A tyrosine sits on a strand of the target, beside a helical stretch bearing three methionines, and together they offer a binder both greasy surface and backbone to hydrogen-bond with. The target is a PAS/PAC sensor hybrid histidine kinase from the Parcubacteria group, possibly just one domain of it. All structures and binding outcomes here are computed predictions, and none has been measured in an experiment.

Target: MTDTKKHTVLVVEDEMATALAMGSALEQEGYEVLRAADGEEGLRVALEKHPEVLLVDLKLPKMSGMDMIHALREDAWGKTARVVILTNVSDMGSLQAAMMNDTFYYLIKSDSSVADVIRAVATQLAPSA

Starting minibinder, 87 residues: SPYNELKNRLAEIVKGYEVEFKEAPPKGQGMFSFKNKSGQQYFIFIQQFRGKARAVILVKKDGESYPIYRKDNIEEIVEKVREIVEQ

Computed backbone of the complex, before any changes:
């Protein structure tokens, strides 16, 4: 890799095994990985570190992923931050409601491998085609 | 692309049903919003995924939206949406 800057990805996921699996795979792909286990921590880290892509589970303790993203969008940097949503099909009603005012790339957790997560992150970082 | 094929075919089926479509960058995912013949609100998420087009269909009841259908086969999705618009 001839890129002089390492891309930063924030993983916001409360399930430890899932967070570790995604984070380790992203690190092996050359990303710098930041982690948060709830929406409050995710928001704080995002606003402090300005990660290039956020992977946000919708179902999080303390502050839901959607509430985290709504709060993120109130910040000038956060307004255009690149977010990939991790959701279960049962939670897509919340995604629907949010998409009335914003747009998000999403992955359905039960259908997605770690490789799909890596592809989604790479897609977010690719030049507009 | 399979996504564009699905998007175009669904757009033809739901036009005239108060349809709105929101497409997210990068291209390869979006959401239709429409009301069927009886006035029932629906949403269709469509996405390019692993070289296929897939959909999740939600119905809005009592102020909340619920998933009722998902498939990654264009012909099955198109047939389901034809059924929904006529209900």
């Amino acid at each position: 890799m001839t890129d002089t800057k390492k891309h930063t990805v924030l993983v916001v996921e409360d399930e430890m095994a899932t967070a570790l699996a995604m984070g380790s795979a992203l690190e092996q792909e050359g990303y710098e990985v930041l982690r948060a286990a709830d929406g409050e921590e995710g928001l704080r880290v995002a606003l402090e570190k300005h990660p290039e892509v956020l992977l946000v589970d919708l179902k999080l303790p303390k502050m839901s992923g959607m509430d985290m993203i709504h709060a993120l969008r109130e910040d000038a940097w956060g307004k255009t931050a690149r977010v990939v949503i991790l959701t279960n099909v049962s939670d897509m009603g919340s995604l629907q409601a949010a998409m009335m005012n914003d747009t998000f790339y999403y992955l359905i957790k039960s259908d997605s491998s770690v490789a799909d997560v890596i592809r989604a992150v790479a897609t977010q970082l690719a030049p507009s085609a | 692309s399979p996504y564009n094929e699905l998007k175009n075919r669904l757009a033809e089926i739901v036009k005239g049903y108060e349809v709105e479509f929101k497409e997210a960058p990068p291209k390869g995912q979006g959401m239709f919003s429409f009301k069927n013949k009886s006035g029932q609100q629906y949403f269709i998420f469509i996405q390019q995924f692993r070289g296929k087009a897939r959909a999740v269909i939600l119905v809005k009841k009592d102020g909340e939206s619920y998933p009722i259908y998902r498939k990654d086969n264009i012909e099955e999705i198109v047939e389901k949406v034809r059924e929904i618009v006529e209900q």

The binder presents its strands to that tyrosine, the target's Tyr106, and to the target's Met92, Met99 and Met100. Below, residues numbered 89 or higher are the target's, and all others, including every mutated one, are the binder's. Each trial modifies the incumbent, the best design so far, and is judged against it.

What does Phe45Tyr + Arg54Ala do to the starting design? It is predicted to diminish binding. On the binder's third strand, Tyr45 gains a hydrogen bond to the backbone of the target's Gln96 but loses phenylalanine's contact with Met99. On the fourth, alanine gives up the salt bridge to Asp111. Either loss could be responsible.

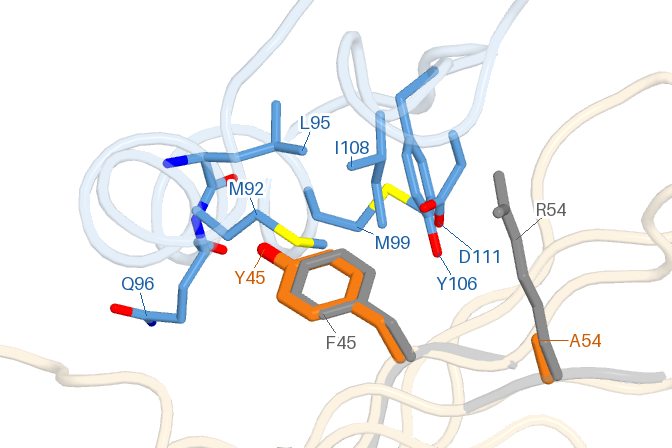
Phe45Tyr + Arg54Ala near the target's Gln96, Met99 and Asp111, with old side chains gray, new ones orange and target residues blue. The close-ups each come from a single predicted structure, whose polar contacts are dashed; the discussion ignores those that don't recur across predictions.

How does Ala24Pro + Phe43Met fare? It comes out ahead in the prediction and becomes the incumbent. Loop residue Ala24 only grazed the target, whereas proline rests against Met99, and neighboring Pro26 moves from Thr123 to Tyr105. Met43, on the third strand, keeps phenylalanine's contact with Gln96. A stiffer, better seated loop may be the reason, though neither mutation is tested alone.

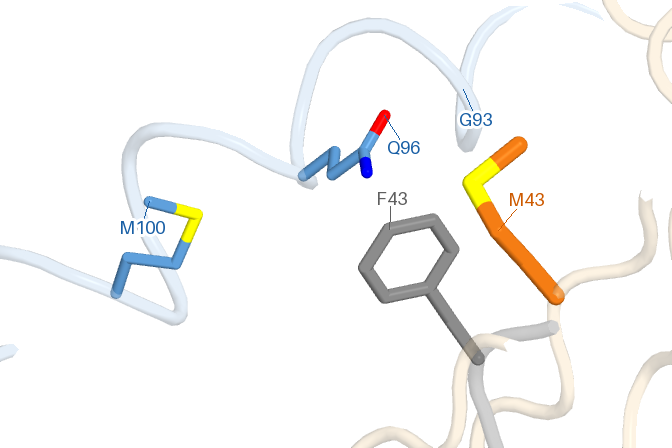
Phe43Met beside the target's Gly93, Gln96 and Met100.

What about Phe45Val + Pro67Val? The pair is predicted to be strongly deleterious. Val45 touches Gln96, Met99 and Tyr106 but no longer reaches Met92 or Leu95, while position 67, on the fifth strand, trades Ser90 for Met92. Valine is probably too short to fill the ring's place against the target's helix.

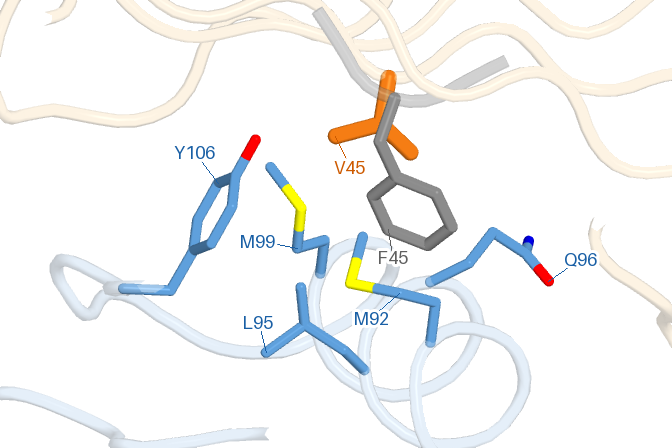
Phe45Val facing the target's Met92, Leu95 and Met99.

Where does Pro24Trp + Gln47Ile lead? To a design expected to be a much weaker binder. Tryptophan keeps the Met99 contact and adds a hydrogen bond to its backbone. On the third strand, however, Gln47 lay against Tyr105 and Tyr106 and hydrogen-bonded to the latter's backbone. Isoleucine has no polar group for that bond and hardly meets either ring.

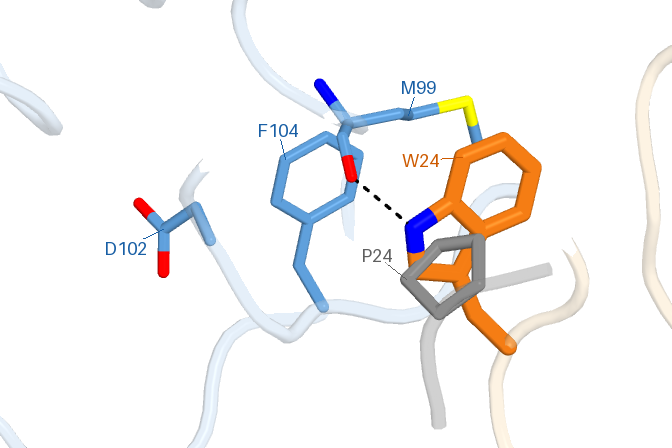
Pro24Trp with the target's Met99, Asp102 and Phe104.

And if the mutations are Pro24Glu + Arg54Ile? The predicted effect is negative. Glu24 leaves Met99, and the adjacent prolines lose Thr103 and Tyr105. Ile54 gives up both the Asp111 salt bridge and arginine's contact with Ile108. Two regions suffer together, so the blame cannot be divided.

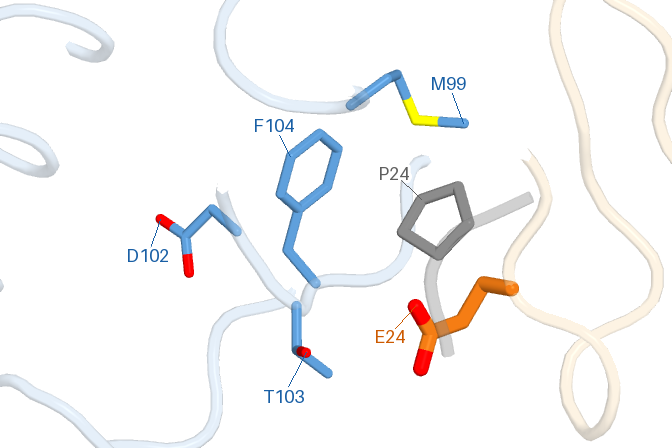
Pro24Glu near the target's Met99, Asp102, Thr103 and Phe104.

What happens with Arg70Lys alone? It is predicted to be beneficial, and is carried forward. On the fifth strand, lysine preserves arginine's contact with Val89 and its salt bridge to Asp111, while dropping a hydrogen bond to Ser110. That bond appears dispensable, but the contacts do not explain the gain.

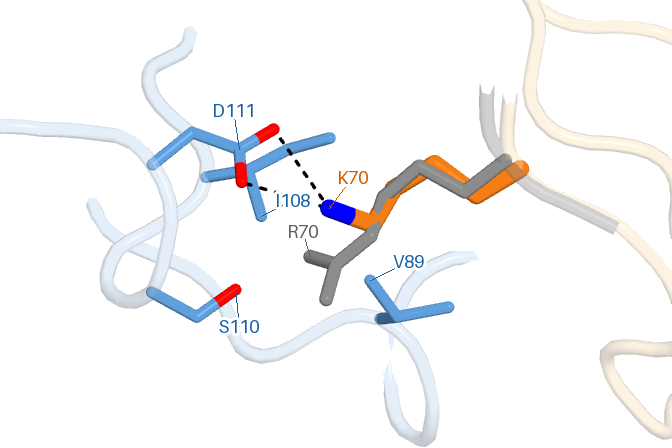
Arg70Lys beside the target's Val89, Ser110 and Asp111.

What should we expect of Glu18Asn + Lys22Tyr? This pair is predicted to boost binding, and joins the incumbent. Loop position 18 has no lasting target contact before or after. On the first strand, Lys22 touched Met99 and Met100, while tyrosine touches only Met100; elsewhere, Phe49 gains Leu107. Aromatic rings pair well with methionine, which may contribute, but the mutations are not separated.

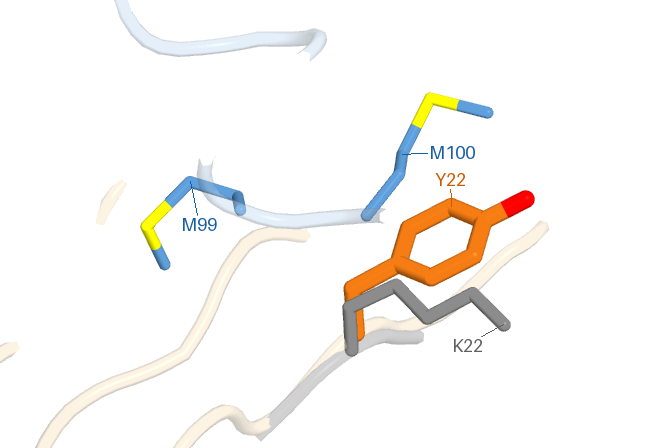
Lys22Tyr with the target's Met99 and Met100.

How does Pro25Leu + Ile46Trp compare? It comes out behind in the prediction. Loop residue 25 exchanges its Thr103 contact for a backbone hydrogen bond with Phe104, and third-strand position 46 only brushes Tyr106 with either side chain. The contacts give no clear cause, though losing proline may loosen the loop.

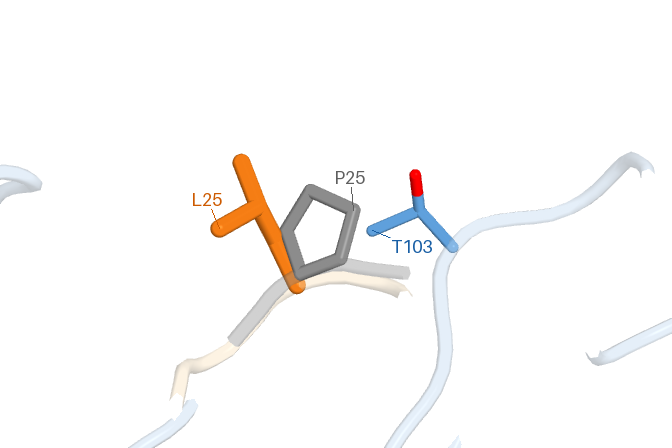
Pro25Leu next to the target's Thr103.

Which way does Val56Ile + Lys70Gln go? It is expected to give a weaker binder. Ile56, on the fourth strand, keeps Met92 and adds Ile108. Gln70 leaves Val89 and replaces the salt bridge to Asp111 with a hydrogen bond, and Phe49 loses Asp111 too. The acidic target residue plausibly prefers a charged partner.

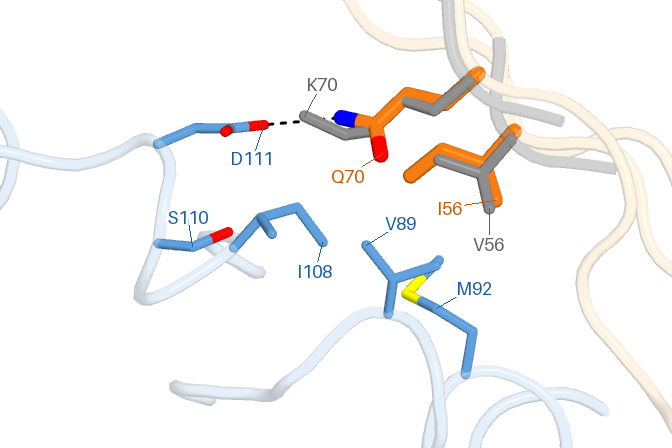
Val56Ile + Lys70Gln among the target's Val89, Met92, Ile108 and Asp111.

What comes of Met31Ile + Gln47Asn? The predicted effect is strongly negative. On the second strand, Ile31 retains methionine's contacts with Gln96 and Met99. Asn47 keeps the amide but is one carbon shorter, and loses both Tyr105 and the bond to the Tyr106 backbone. Reach seems to matter at 47, although branching at 31 may also cost something.

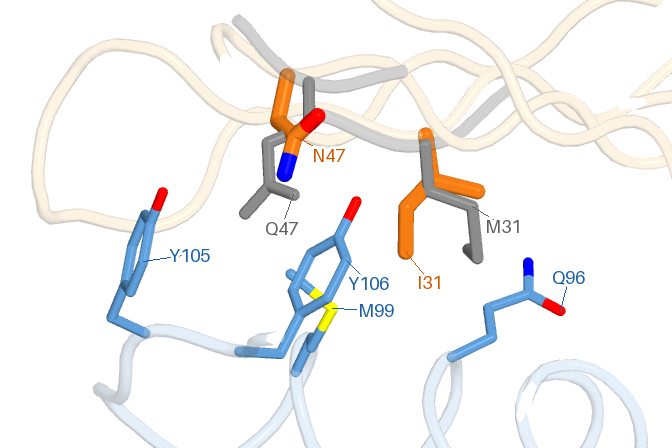
Met31Ile + Gln47Asn with the target's Gln96, Met99, Tyr105 and Tyr106.

What does Val56Phe do by itself? It is predicted to diminish binding. The ring adds Val89 and Ile108 to valine's Met92 contact, but the binder's Lys70 loses Val89, Arg54 loses Ile108 and Phe49 loses Asp111. The larger side chain seems to displace its neighbors from surface they already cover.

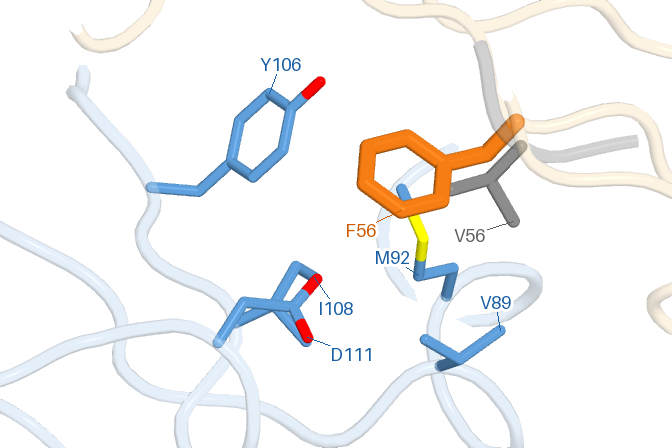
Val56Phe near the target's Val89, Met92 and Ile108.

And Pro25His + Met31Trp? The design falls far behind in the prediction. His25 leaves Thr103 and makes backbone hydrogen bonds with Asp102 and Phe104, while Trp31 touches Gln96 and Met99 as methionine did. The contacts do not account for so large a drop; a freer loop or an ill-fitting indole might.

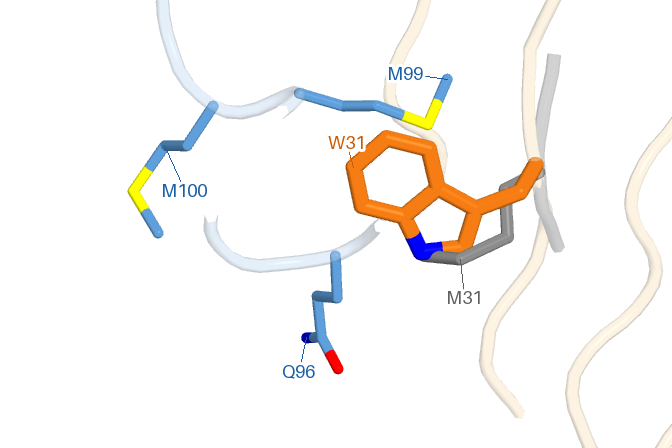
Met31Trp against the target's Gln96, Met99 and Met100.

What follows from Arg50Leu + Lys70Arg? The combination is predicted to be deleterious. Leu50, in a loop, escapes the like charge of the target's Arg119 but forfeits the salt bridge to Asp116. Arg70 restores the Ser110 hydrogen bond, yet it reverses a mutation that helped on its own, so we cannot pin the result on position 50.

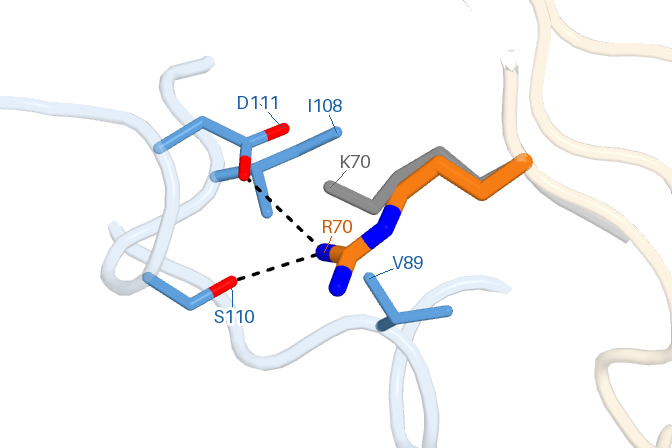
Lys70Arg beside the target's Val89, Ser110 and Asp111.

How is Gln47Glu received? It is expected to make a weaker binder. Glutamate still touches Tyr106 but loses Tyr105 and the backbone hydrogen bond, and the binder's Gln29 shifts its own bond from Phe104 to Tyr106. Since the shape is nearly unchanged, the likely cause is chemical: an amide can donate a hydrogen bond, and a carboxylate cannot.

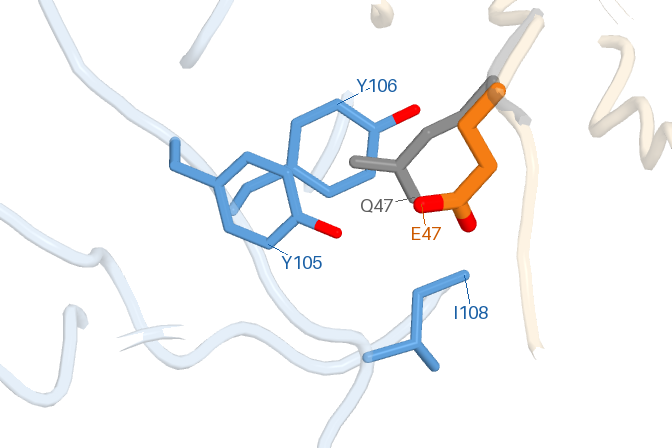
Gln47Glu with the target's Tyr105, Tyr106 and Ile108.

What is the effect of Phe45Leu + Lys60Arg? It is predicted to diminish binding sharply. Leu45 keeps Met99 and gains Gln96 but, like valine, misses Met92 and Leu95. On the fourth strand, Arg60 loses lysine's hydrogen bond to Gln96. Hydrophobicity alone appears insufficient at 45, though both mutations may contribute.

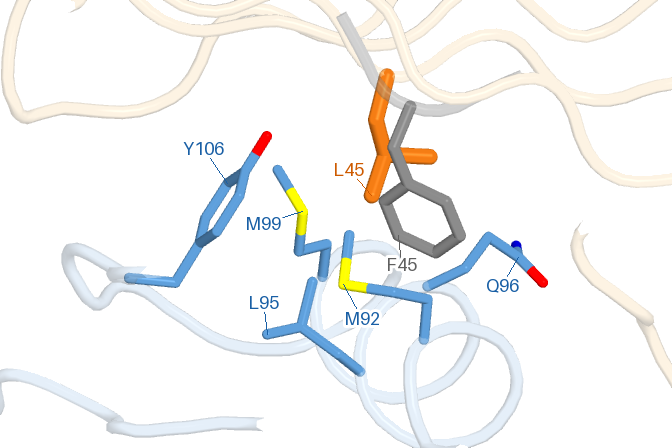
Phe45Leu facing the target's Met92, Leu95, Gln96 and Met99.

Where does Tyr22Lys + Gln47Asp land? Behind the incumbent in the prediction. Lys22 regains Met99 alongside Met100, but the short, charged Asp47 scarcely reaches Tyr106 and makes no backbone bond. Pro25 and Pro26 also lose their target contacts. This fits a need for glutamine, though removing the tyrosine may matter too.

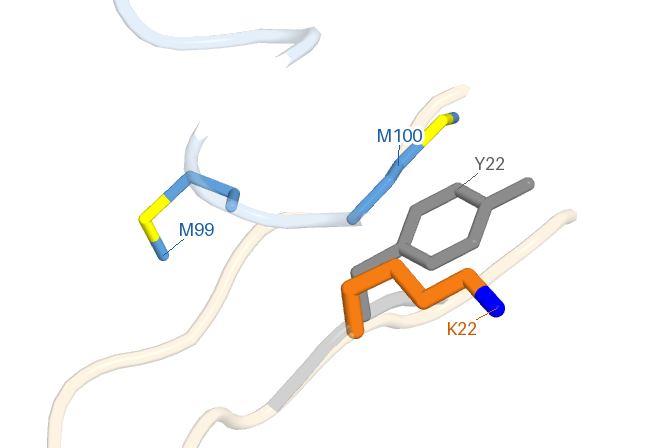
Tyr22Lys with the target's Met99 and Met100.

What about Phe45Met on its own? The predicted effect is negative. Methionine preserves the contacts with Met92, Leu95 and Met99 and adds Tyr106, while Pro67 loses Ser90. Touching the same residues is evidently not enough, and a flat, rigid ring probably fills this space better than a flexible chain.

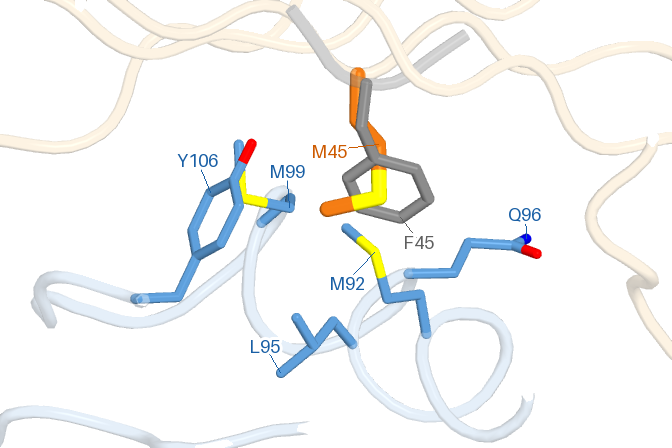
Phe45Met among the target's Met92, Leu95, Met99 and Tyr106.

How does Tyr22Leu + Phe49Met turn out? It is predicted to be strongly deleterious. Leu22 touches Met99 as well as Met100. On the third strand, Phe49 spanned Leu107, Asp111 and Asp116, and methionine retains only Asp116. That shrunken footprint is a plausible cause, but both aromatic rings are removed at once.

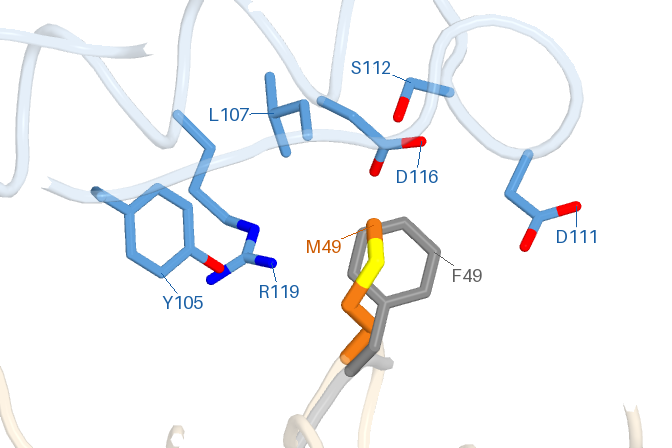
Phe49Met near the target's Leu107, Asp111 and Asp116.

What do we get from Ser33Asn + Gln47Met? A design expected to be a far weaker binder. Second-strand position 33 goes from no lasting contact to a glancing one with Gln96. Met47 touches Tyr106 and Ile108 but loses Tyr105 and the backbone bond, and Arg54 loses Ile108. Length without the amide seems a poor substitute, although Asn33 is not tested separately.

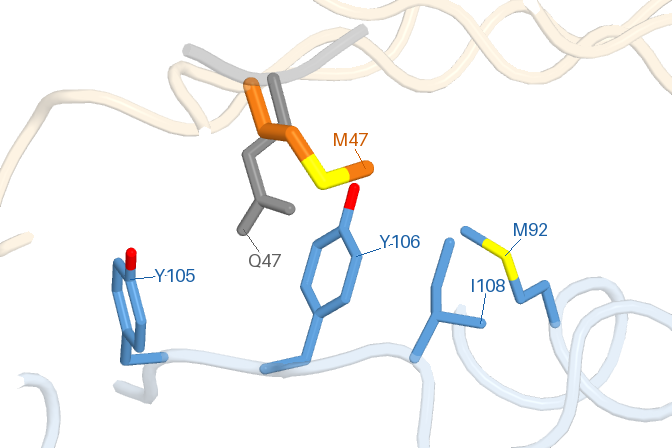
Gln47Met with the target's Tyr105, Tyr106 and Ile108.

The best design overall carries Glu18Asn + Lys22Tyr + Ala24Pro + Phe43Met + Arg70Lys. It comes out far ahead of the start in the prediction, and its interface is modelled with confidence.

Final design: SPYNELKNRLAEIVKGYNVEFYEPPPKGQGMFSFKNKSGQQYMIFIQQFRGKARAVILVKKDGESYPIYKKDNIEEIVEKVREIVEQ

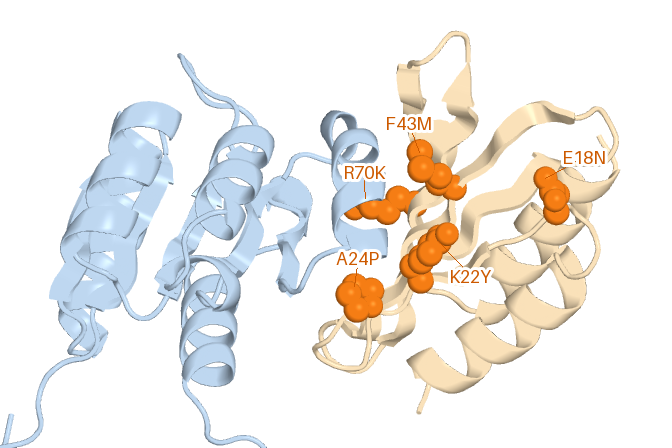
The whole final complex, with the target pale blue, the binder pale orange and side chains that differ from the start as orange spheres.

So what does this target want from a binder? Against the target's Met92, Leu95 and Met99, the predictions favor phenylalanine at binder position 45, with a small valine at 56. Along the target's strand, they favor glutamine at 47, the only residue tried there that bonds to the Tyr106 backbone. Around Asp111, they favor positive charges at 54 and 70, with lysine preferred at 70. The best design also has Phe49 across Leu107, Arg50 paired with Asp116, Tyr22 on Met100, methionines at 31 and 43 and prolines at 24 to 26, although the evidence for these comes from paired mutations or from contacts alone.

The predictions argue against replacing the ring at 45 or the amide at 47, adding bulk at 56, and removing the charges that face Asp111. They also caution against chasing new contacts when these cost the neighboring residues theirs.